Scientist: The target is a DUF4304 domain-containing protein from Agromyces: MVTRRDPVQATFDEFGAKLGLEKRARTWYRRSPGMVGILNLQKSQWGAQYYVNVAFWFTALGAEEFPNEREAHVRSRLDAVLGQADAAELTALLDLDAPIREADRVTELLRVLGGELAPLFEKFTSVAAFRSPAGRELLMRALVRREAQPLVLADA

The starting minibinder is: PNLHLVSRLKDLVEGHEEYAFTRESLNYFLGKAQAQDPSRYNEEQQAIIAAAKAIDRRKLREM

Co-folded model of the target and the binder:
Amino acid sequence: MVTRRDPVQATFDEFGAKLGLEKRARTWYRRSPGMVGILNLQKSQWGAQYYVNVAFWFTALGAEEFPNEREAHVRSRLDAVLGQADAAELTALLDLDAPIREADRVTELLRVLGGELAPLFEKFTSVAAFRSPAGRELLMRALVRREAQPLVLADA
Amino acid sequence: PNLHLVSRLKDLVEGHEEYAFTRESLNYFLGKAQAQDPSRYNEEQQAIIAAAKAIDRRKLREM
């Protein structure tokens, strides 16, 4: 159980509010007609650290209003879309035991979320976006549900 | 240790029948998890990596 208010949880609450995302527990949702974008802050089962899940629910495949991240059609991680150095930095920022000043942690997490995560939600608003080169690259580093495969592989 | 990678491998081990592109995903996550010194993973984490490798080998045989 994560105690309230650790700096990571607080930062994600601030980010979600600034983007106008709808929150359910540790999950934030961005709606578009064809896609539900899902941001989920997952607590590690092995340590005092978090994982940032970024997932997409295809509305053509189901009418869930607030889909569980685990059930999403494309399940990725924020670190998977970053370069090696940036992914290492993100991992440290998400580790509550890392020796990072709280103000620096907050500032850098907001920078990464705004600069890297928000554009993913803006780019992937339709199944067709996943057929682009950038979409195909993301799918190679994600968990893709079998029922979504025909949609993301469809030839135009 | 790269615990987020092992956590993702656990998801694949538990749900691999529900996912497409499993060999591609396993190759990506196994490669990155194994780049770290294996002594940094505890027994449970090492068992997850081993299970993911076994699934990868089985998927190859099915091609």

All structures and outcomes here are computed predictions, not measurements.

Does R8F+A47E make this a better or a worse binder?

Colleague: A better one, as predicted, so it becomes the template, our running best. In the binder's first helix, Arg8 sat near target Arg75 and Arg77. Phe8 lies against target Ser76, Arg77 and Leu143, plausibly relieving charge repulsion. Binder position 47 makes no lasting contact either way, though its contribution isn't separated.

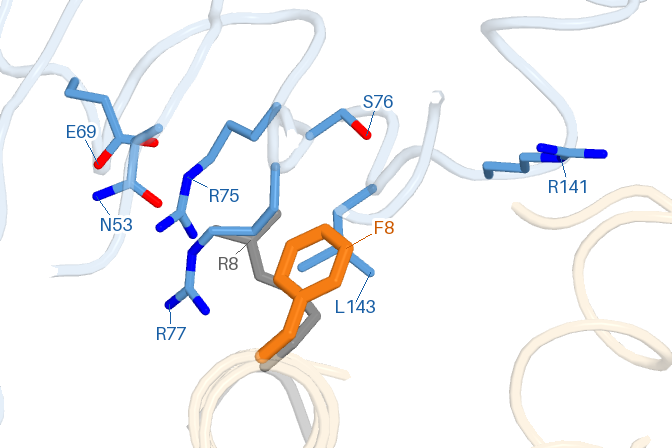
R8F beside target Arg75, Ser76, Arg77 and Leu143, with the old side chain gray, the new one orange and target residues blue. Only one of the repeated predictions is pictured each time, with dashes for its possible hydrogen bonds; the discussion ignores those that don't recur across predictions.

Scientist: Does the E18D+I49L variant bind more or less avidly than the template?

Colleague: Far less avidly, by prediction. Asp18, ending the first helix, keeps glutamate's salt bridge to target Arg145 and backbone hydrogen bond to Arg146. Binder position 49 stays off the interface, so these contacts don't explain the drop.

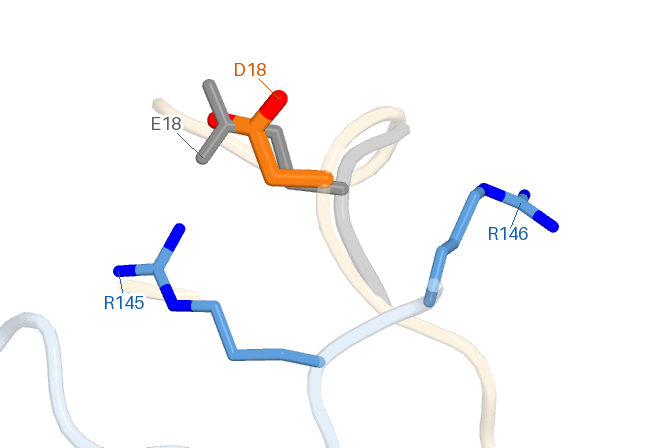
E18D with target Arg145 and Arg146.

Scientist: Does V6T+M63Q strengthen, weaken or preserve binding?

Colleague: It weakens it greatly, by this estimate. Binder Val6 rested on target Trp46; the more polar threonine loses that contact, and the binder shifts. Its last residue, 63, only grazes the target in either form.

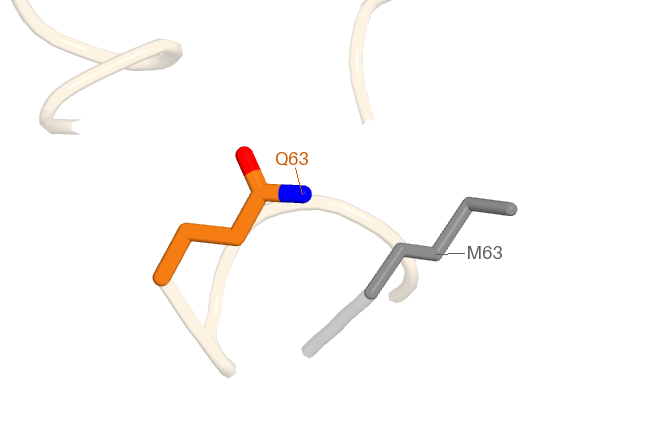
M63Q, with the old binder laid onto the new pose and no target residue near enough to draw.

Scientist: Is F8Y+S25F better or worse?

Colleague: Far worse, in the prediction. Tyr8 keeps only target Arg77 among phenylalanine's partners. In the second helix, Phe25 trades serine's contact with target Met140 for Arg141, Ala142 and Leu143. The added hydroxyl or the added bulk may fit poorly.

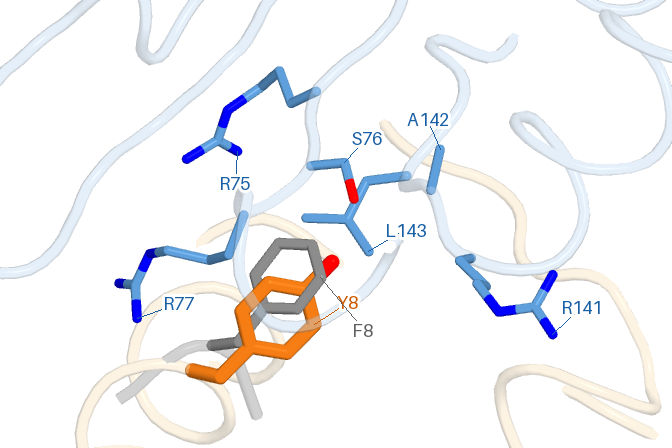
F8Y with target Ser76, Arg77 and Leu143.

Scientist: How avidly does E18M+L60K bind?

Colleague: Far less avidly than the template, as modelled. Met18 keeps the backbone bond to target Arg146 but cannot form a salt bridge with Arg145. That may matter, although aspartate kept the bridge and also fared badly. Binder position 60 has no stable contact before or after.

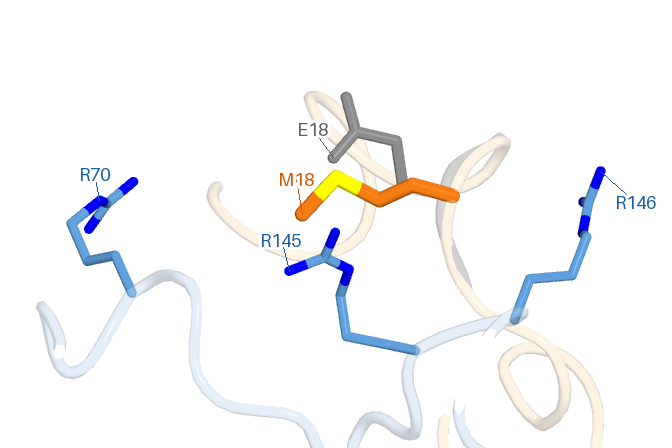
E18M with target Arg70, Arg145 and Arg146.

Scientist: What does F8V+E44K do to binding?

Colleague: It is predicted to weaken it sharply, with no reliable placement of the binder. Valine has less reach than Phe8, and lysine replaces third-helix Glu44, which hydrogen-bonded to target Gln45 and Trp46. Either could be responsible.

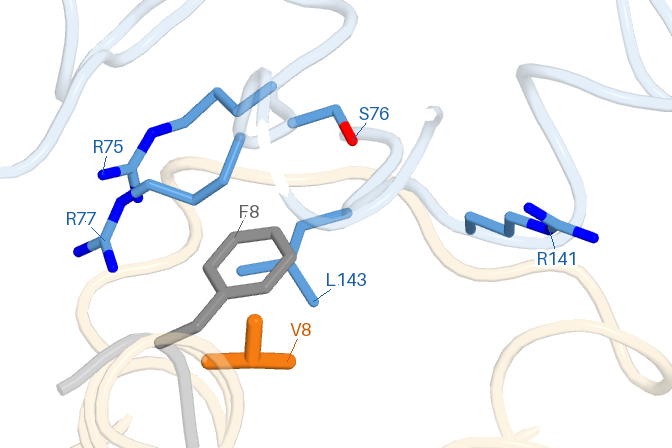
F8V laid onto the earlier pose, with target Ser76, Arg77 and Leu143.

Scientist: Does L12F+Y28R make a better or a worse binder?

Colleague: A far worse one, computationally. Phe12 touches target Leu143 as leucine did. Binder Tyr28 lay against target Arg141; Arg28 keeps that contact and adds Met140, but brings two positive charges together, a likely cost.

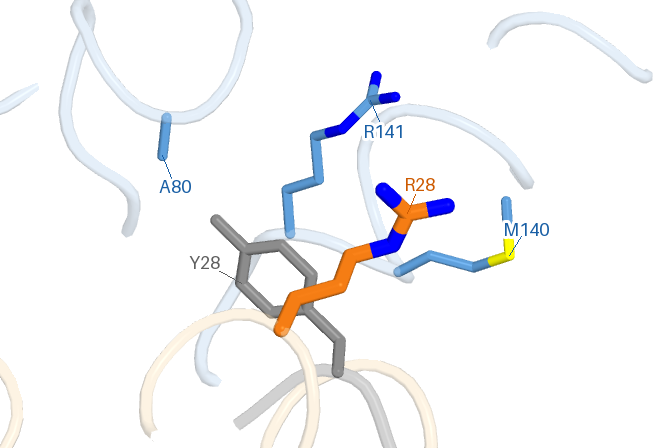
Y28R with target Ala80, Met140 and Arg141.

Scientist: Does A20D+E44R bind more or less avidly?

Colleague: Far less avidly, the prediction says. In the binder's loop, Asp20 retains the backbone bond to target Val144 but loses alanine's packing against Arg146 and Gln149. Arg44 gives up glutamate's contacts with target Gln45 and Trp46.

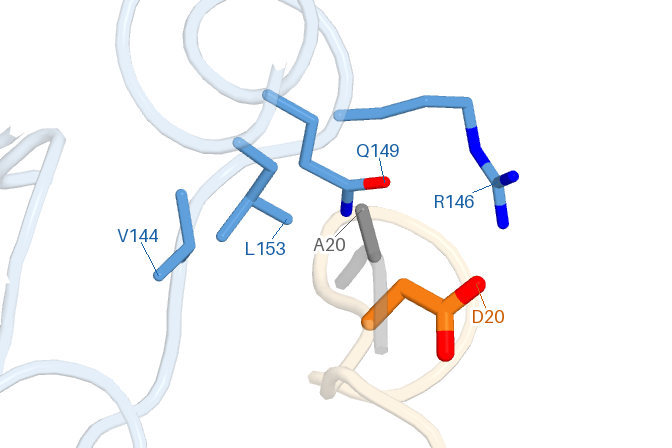
A20D with target Val144, Arg146 and Gln149.

Scientist: Does L12R+E44Q strengthen, weaken or preserve binding?

Colleague: It strengthens it, by this estimate, and becomes the template. Arg12 still touches target Leu143, and Gln44 keeps the hydrogen bond to Trp46 while losing Gln45. Binder Phe8 and Tyr28 pick up target Arg75 and Met140 respectively, but the mutated residues' own contacts don't explain the gain.

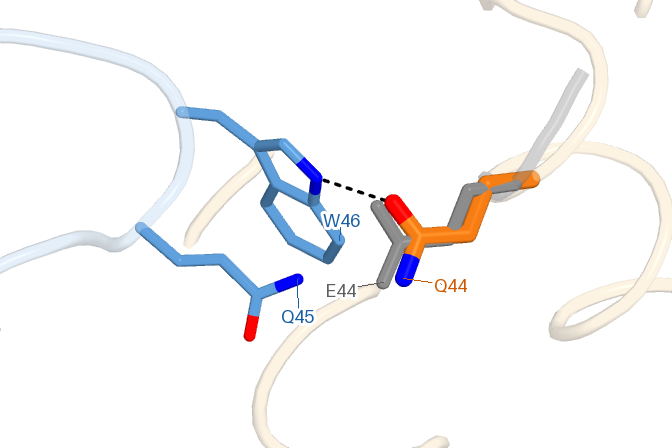
E44Q with target Gln45 and Trp46.

Scientist: Is E18D+E24A+K32E an improvement or a setback?

Colleague: A large predicted setback, with no dependable pose. Binder Glu18 bonded to target Arg146 through its backbone, Glu24 leaned on target Met140, and Lys32 had no lasting partner. Shortening either glutamate might hurt, but the three mutations can't be disentangled.

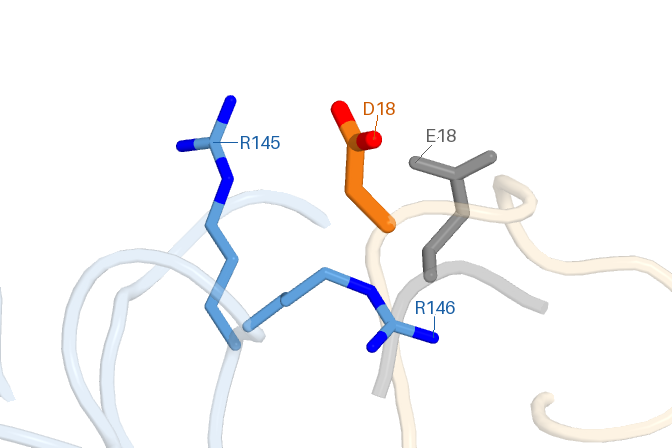
E18D with target Arg145 and Arg146.

Scientist: How does F8Q+R12F+S25M compare in binding strength?

Colleague: About equal, as computed, so the template stays. Gln8 keeps target Arg77, loses the ring's other contacts and hydrogen-bonds to the Arg141 backbone. Phe12 still meets target Leu143, while Met25 reaches beyond Met140 to Val144 and Leu153. Gains may offset losses.

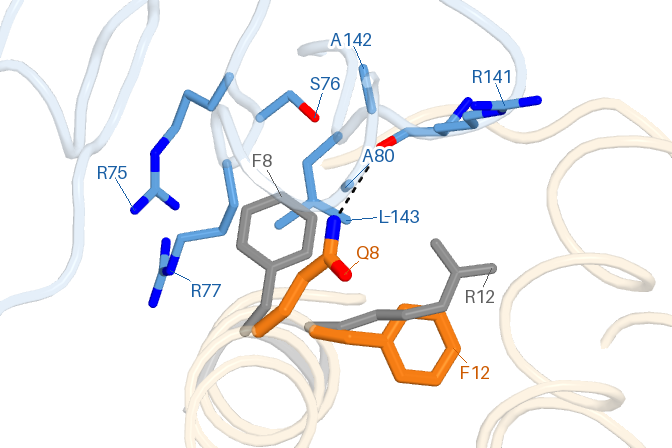
F8Q and R12F with target Arg77, Arg141 and Leu143.

Scientist: What is your estimate for E18D+Q46R?

Colleague: Weaker predicted binding. Asp18 preserves the backbone bond to target Arg146, and binder position 46 has no regular contact either way. Elsewhere, binder His4 and Ser7 lose hydrogen bonds to target Asp79 and Gln42, though the link to these mutations is unclear.

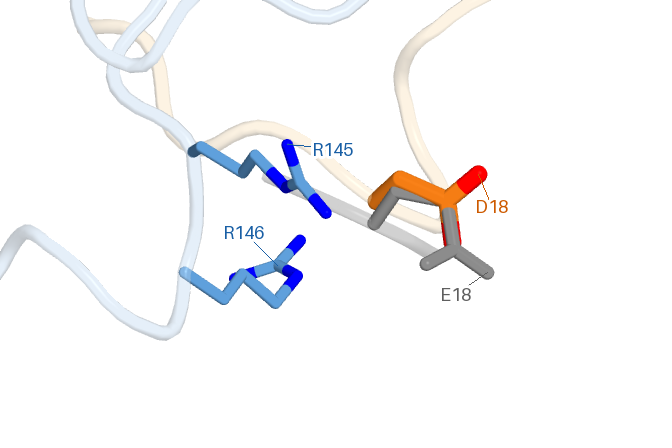
E18D beside target Arg145 and Arg146.

Scientist: Does F8A+D11T give a better or a worse binder?

Colleague: A far worse one, by prediction. Ala8 only brushes target Arg77, where the ring spanned Arg75 to Arg77 and Leu143. Thr11 touches target Leu143 but forfeits aspartate's salt bridges to Arg70 and Arg75. Both losses plausibly matter.

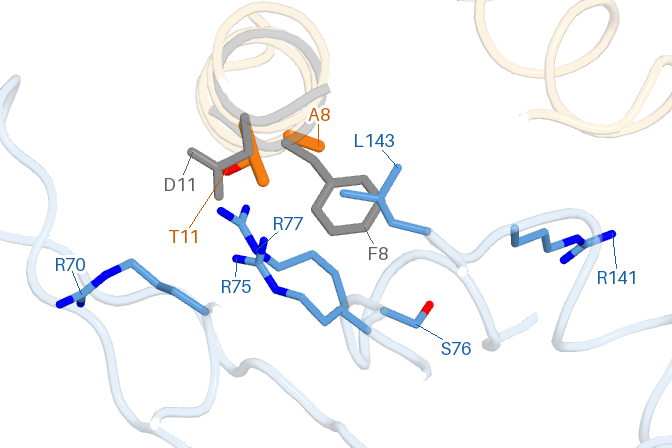
F8A and D11T with target Arg70, Arg75, Arg77 and Leu143.

Scientist: Does S7V+Y28G bind more or less avidly?

Colleague: Far less avidly, as modelled, with no convincing pose. Binder Ser7 touched target Tyr51 and hydrogen-bonded to Gln42, which valine's side chain cannot do. Gly28 removes the ring that covered target Met140 and Arg141, and may loosen the second helix.

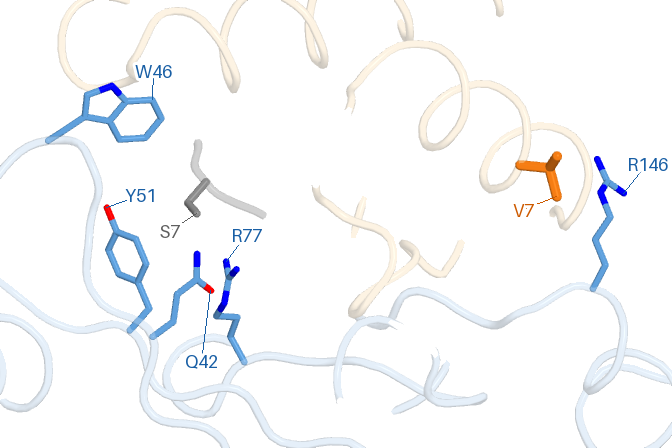
S7V laid onto the earlier pose, with target Gln42 and Tyr51.

Scientist: Does R12L+K32E+Q44E strengthen, weaken or preserve binding?

Colleague: It strengthens it, by this estimate, giving a new template. Leu12 and Glu44 retain the contacts with target Leu143 and Trp46, while Glu32 forms a salt bridge with target Arg77 that lysine couldn't. Because two mutations are reversions, only K32E distinguishes this from the R8F+A47E template, so it earns the credit for the gain over that design.

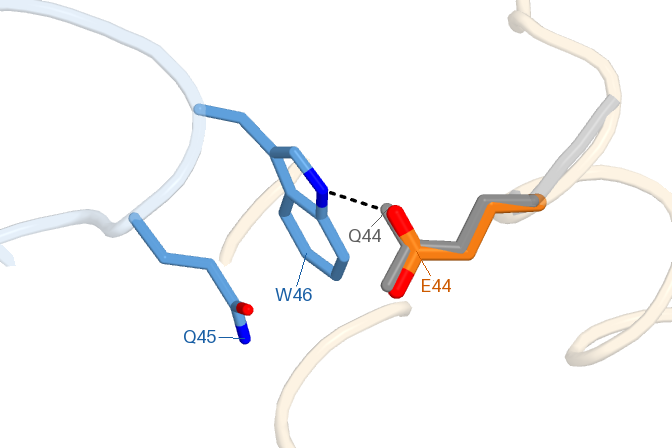
Q44E with target Gln45 and Trp46.

Scientist: Is Y19L+Y28F+E44R better or worse?

Colleague: Neither; it is predicted to stay comparable, and the template is kept. In the loop, Leu19 retains only target Leu143, losing tyrosine's contacts with Arg75 and Val144 through Arg146. Phe28 loses the hydrogen bond to target Arg77 but keeps Arg141 and adds Ala80. Arg44 leaves target Trp46. The contacts don't reveal why so much loss is tolerated.

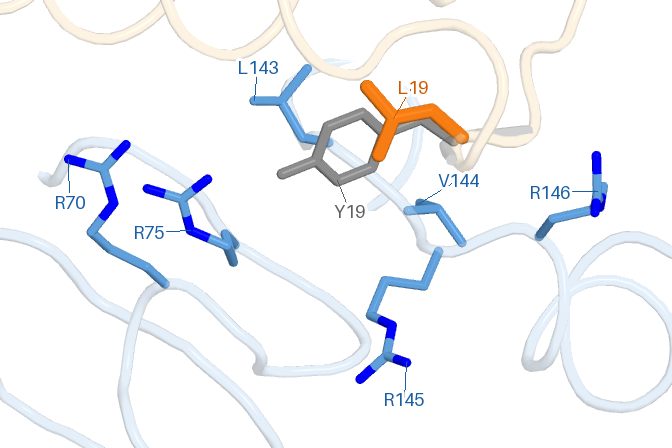
Y19L with target Arg75, Leu143, Val144, Arg145 and Arg146.

Scientist: How avidly does L5D+Y28I bind?

Colleague: Far less avidly, in the prediction, and the binder moves. Asp5 turns leucine's packing on target Arg77 into a salt bridge and touches Tyr51. Ile28, however, loses tyrosine's hydrogen bond to target Arg77 and only skims Met140 and Arg141. Losing the ring may outweigh the new charge pair.

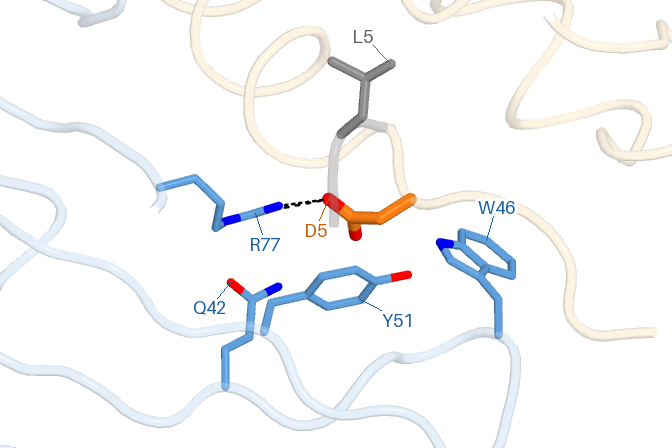
L5D, with the old binder laid onto the new pose, near target Tyr51 and Arg77.

Scientist: What does V6M+A20F do to binding?

Colleague: It preserves it, by this estimate, and the template stands. Met6 rests on target Trp46 as valine did. Phe20 keeps alanine's contacts with target Val144 and Gln149 and adds Arg146 and Leu153, but binder Thr22 loses Leu153, perhaps cancelling the benefit.

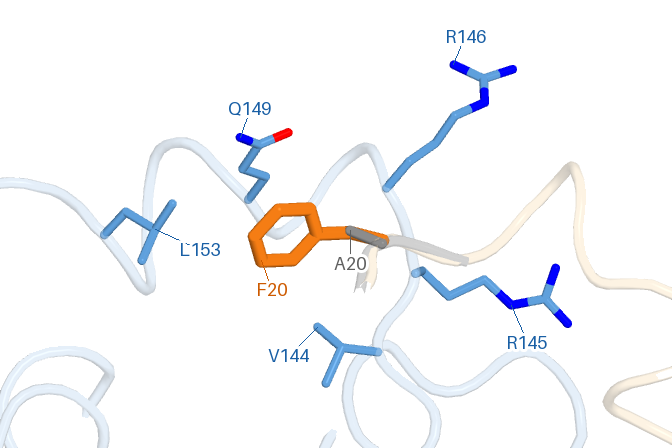
A20F with target Val144, Arg146, Gln149 and Leu153.

Scientist: Which design is best overall?

Colleague: The one carrying R8F+K32E+A47E, predicted to bind far better than the start, with a confidently modelled interface: PNLHLVSFLKDLVEGHEEYAFTRESLNYFLGEAQAQDPSRYNEEQQEIIAAAKAIDRRKLREM

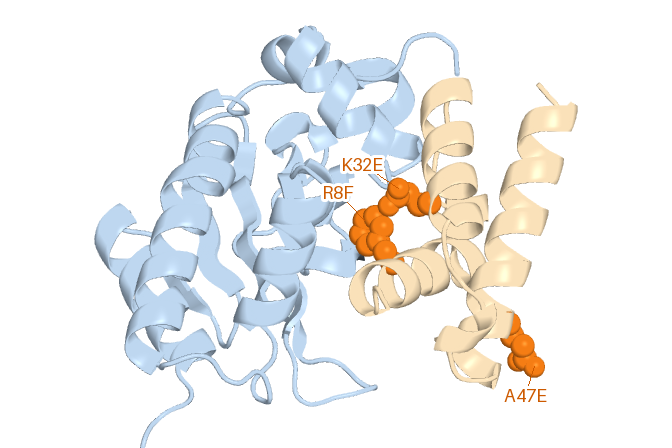
The final complex, with the target pale blue, the binder pale orange and side chains that differ from the start as orange spheres.

Scientist: What does this target want from a binder?

Colleague: The predictions favor meeting its arginines with acids and rings. On the binder, that means Asp11 against target Arg70 and Arg75, Glu32 against Arg77, Phe8 across Arg75 to Leu143, and tyrosine or phenylalanine at 28 against Arg141. Gln8 is tolerated in one combination.

They also favor nonpolar valine or methionine at binder position 6 on target Trp46, Ser7 bonding to target Gln42, and backbone bonds from binder residues 18 and 20 to target Arg146 and Val144. Glu18 is worth keeping, since every variant replacing it fares worse. Binder positions 12, 19 and 44 appear more forgiving.

The predictions discourage small side chains at 8, nonaromatic ones at 28, and positive charge at either. Most of this rests on combined mutations, so individual preferences remain inferences.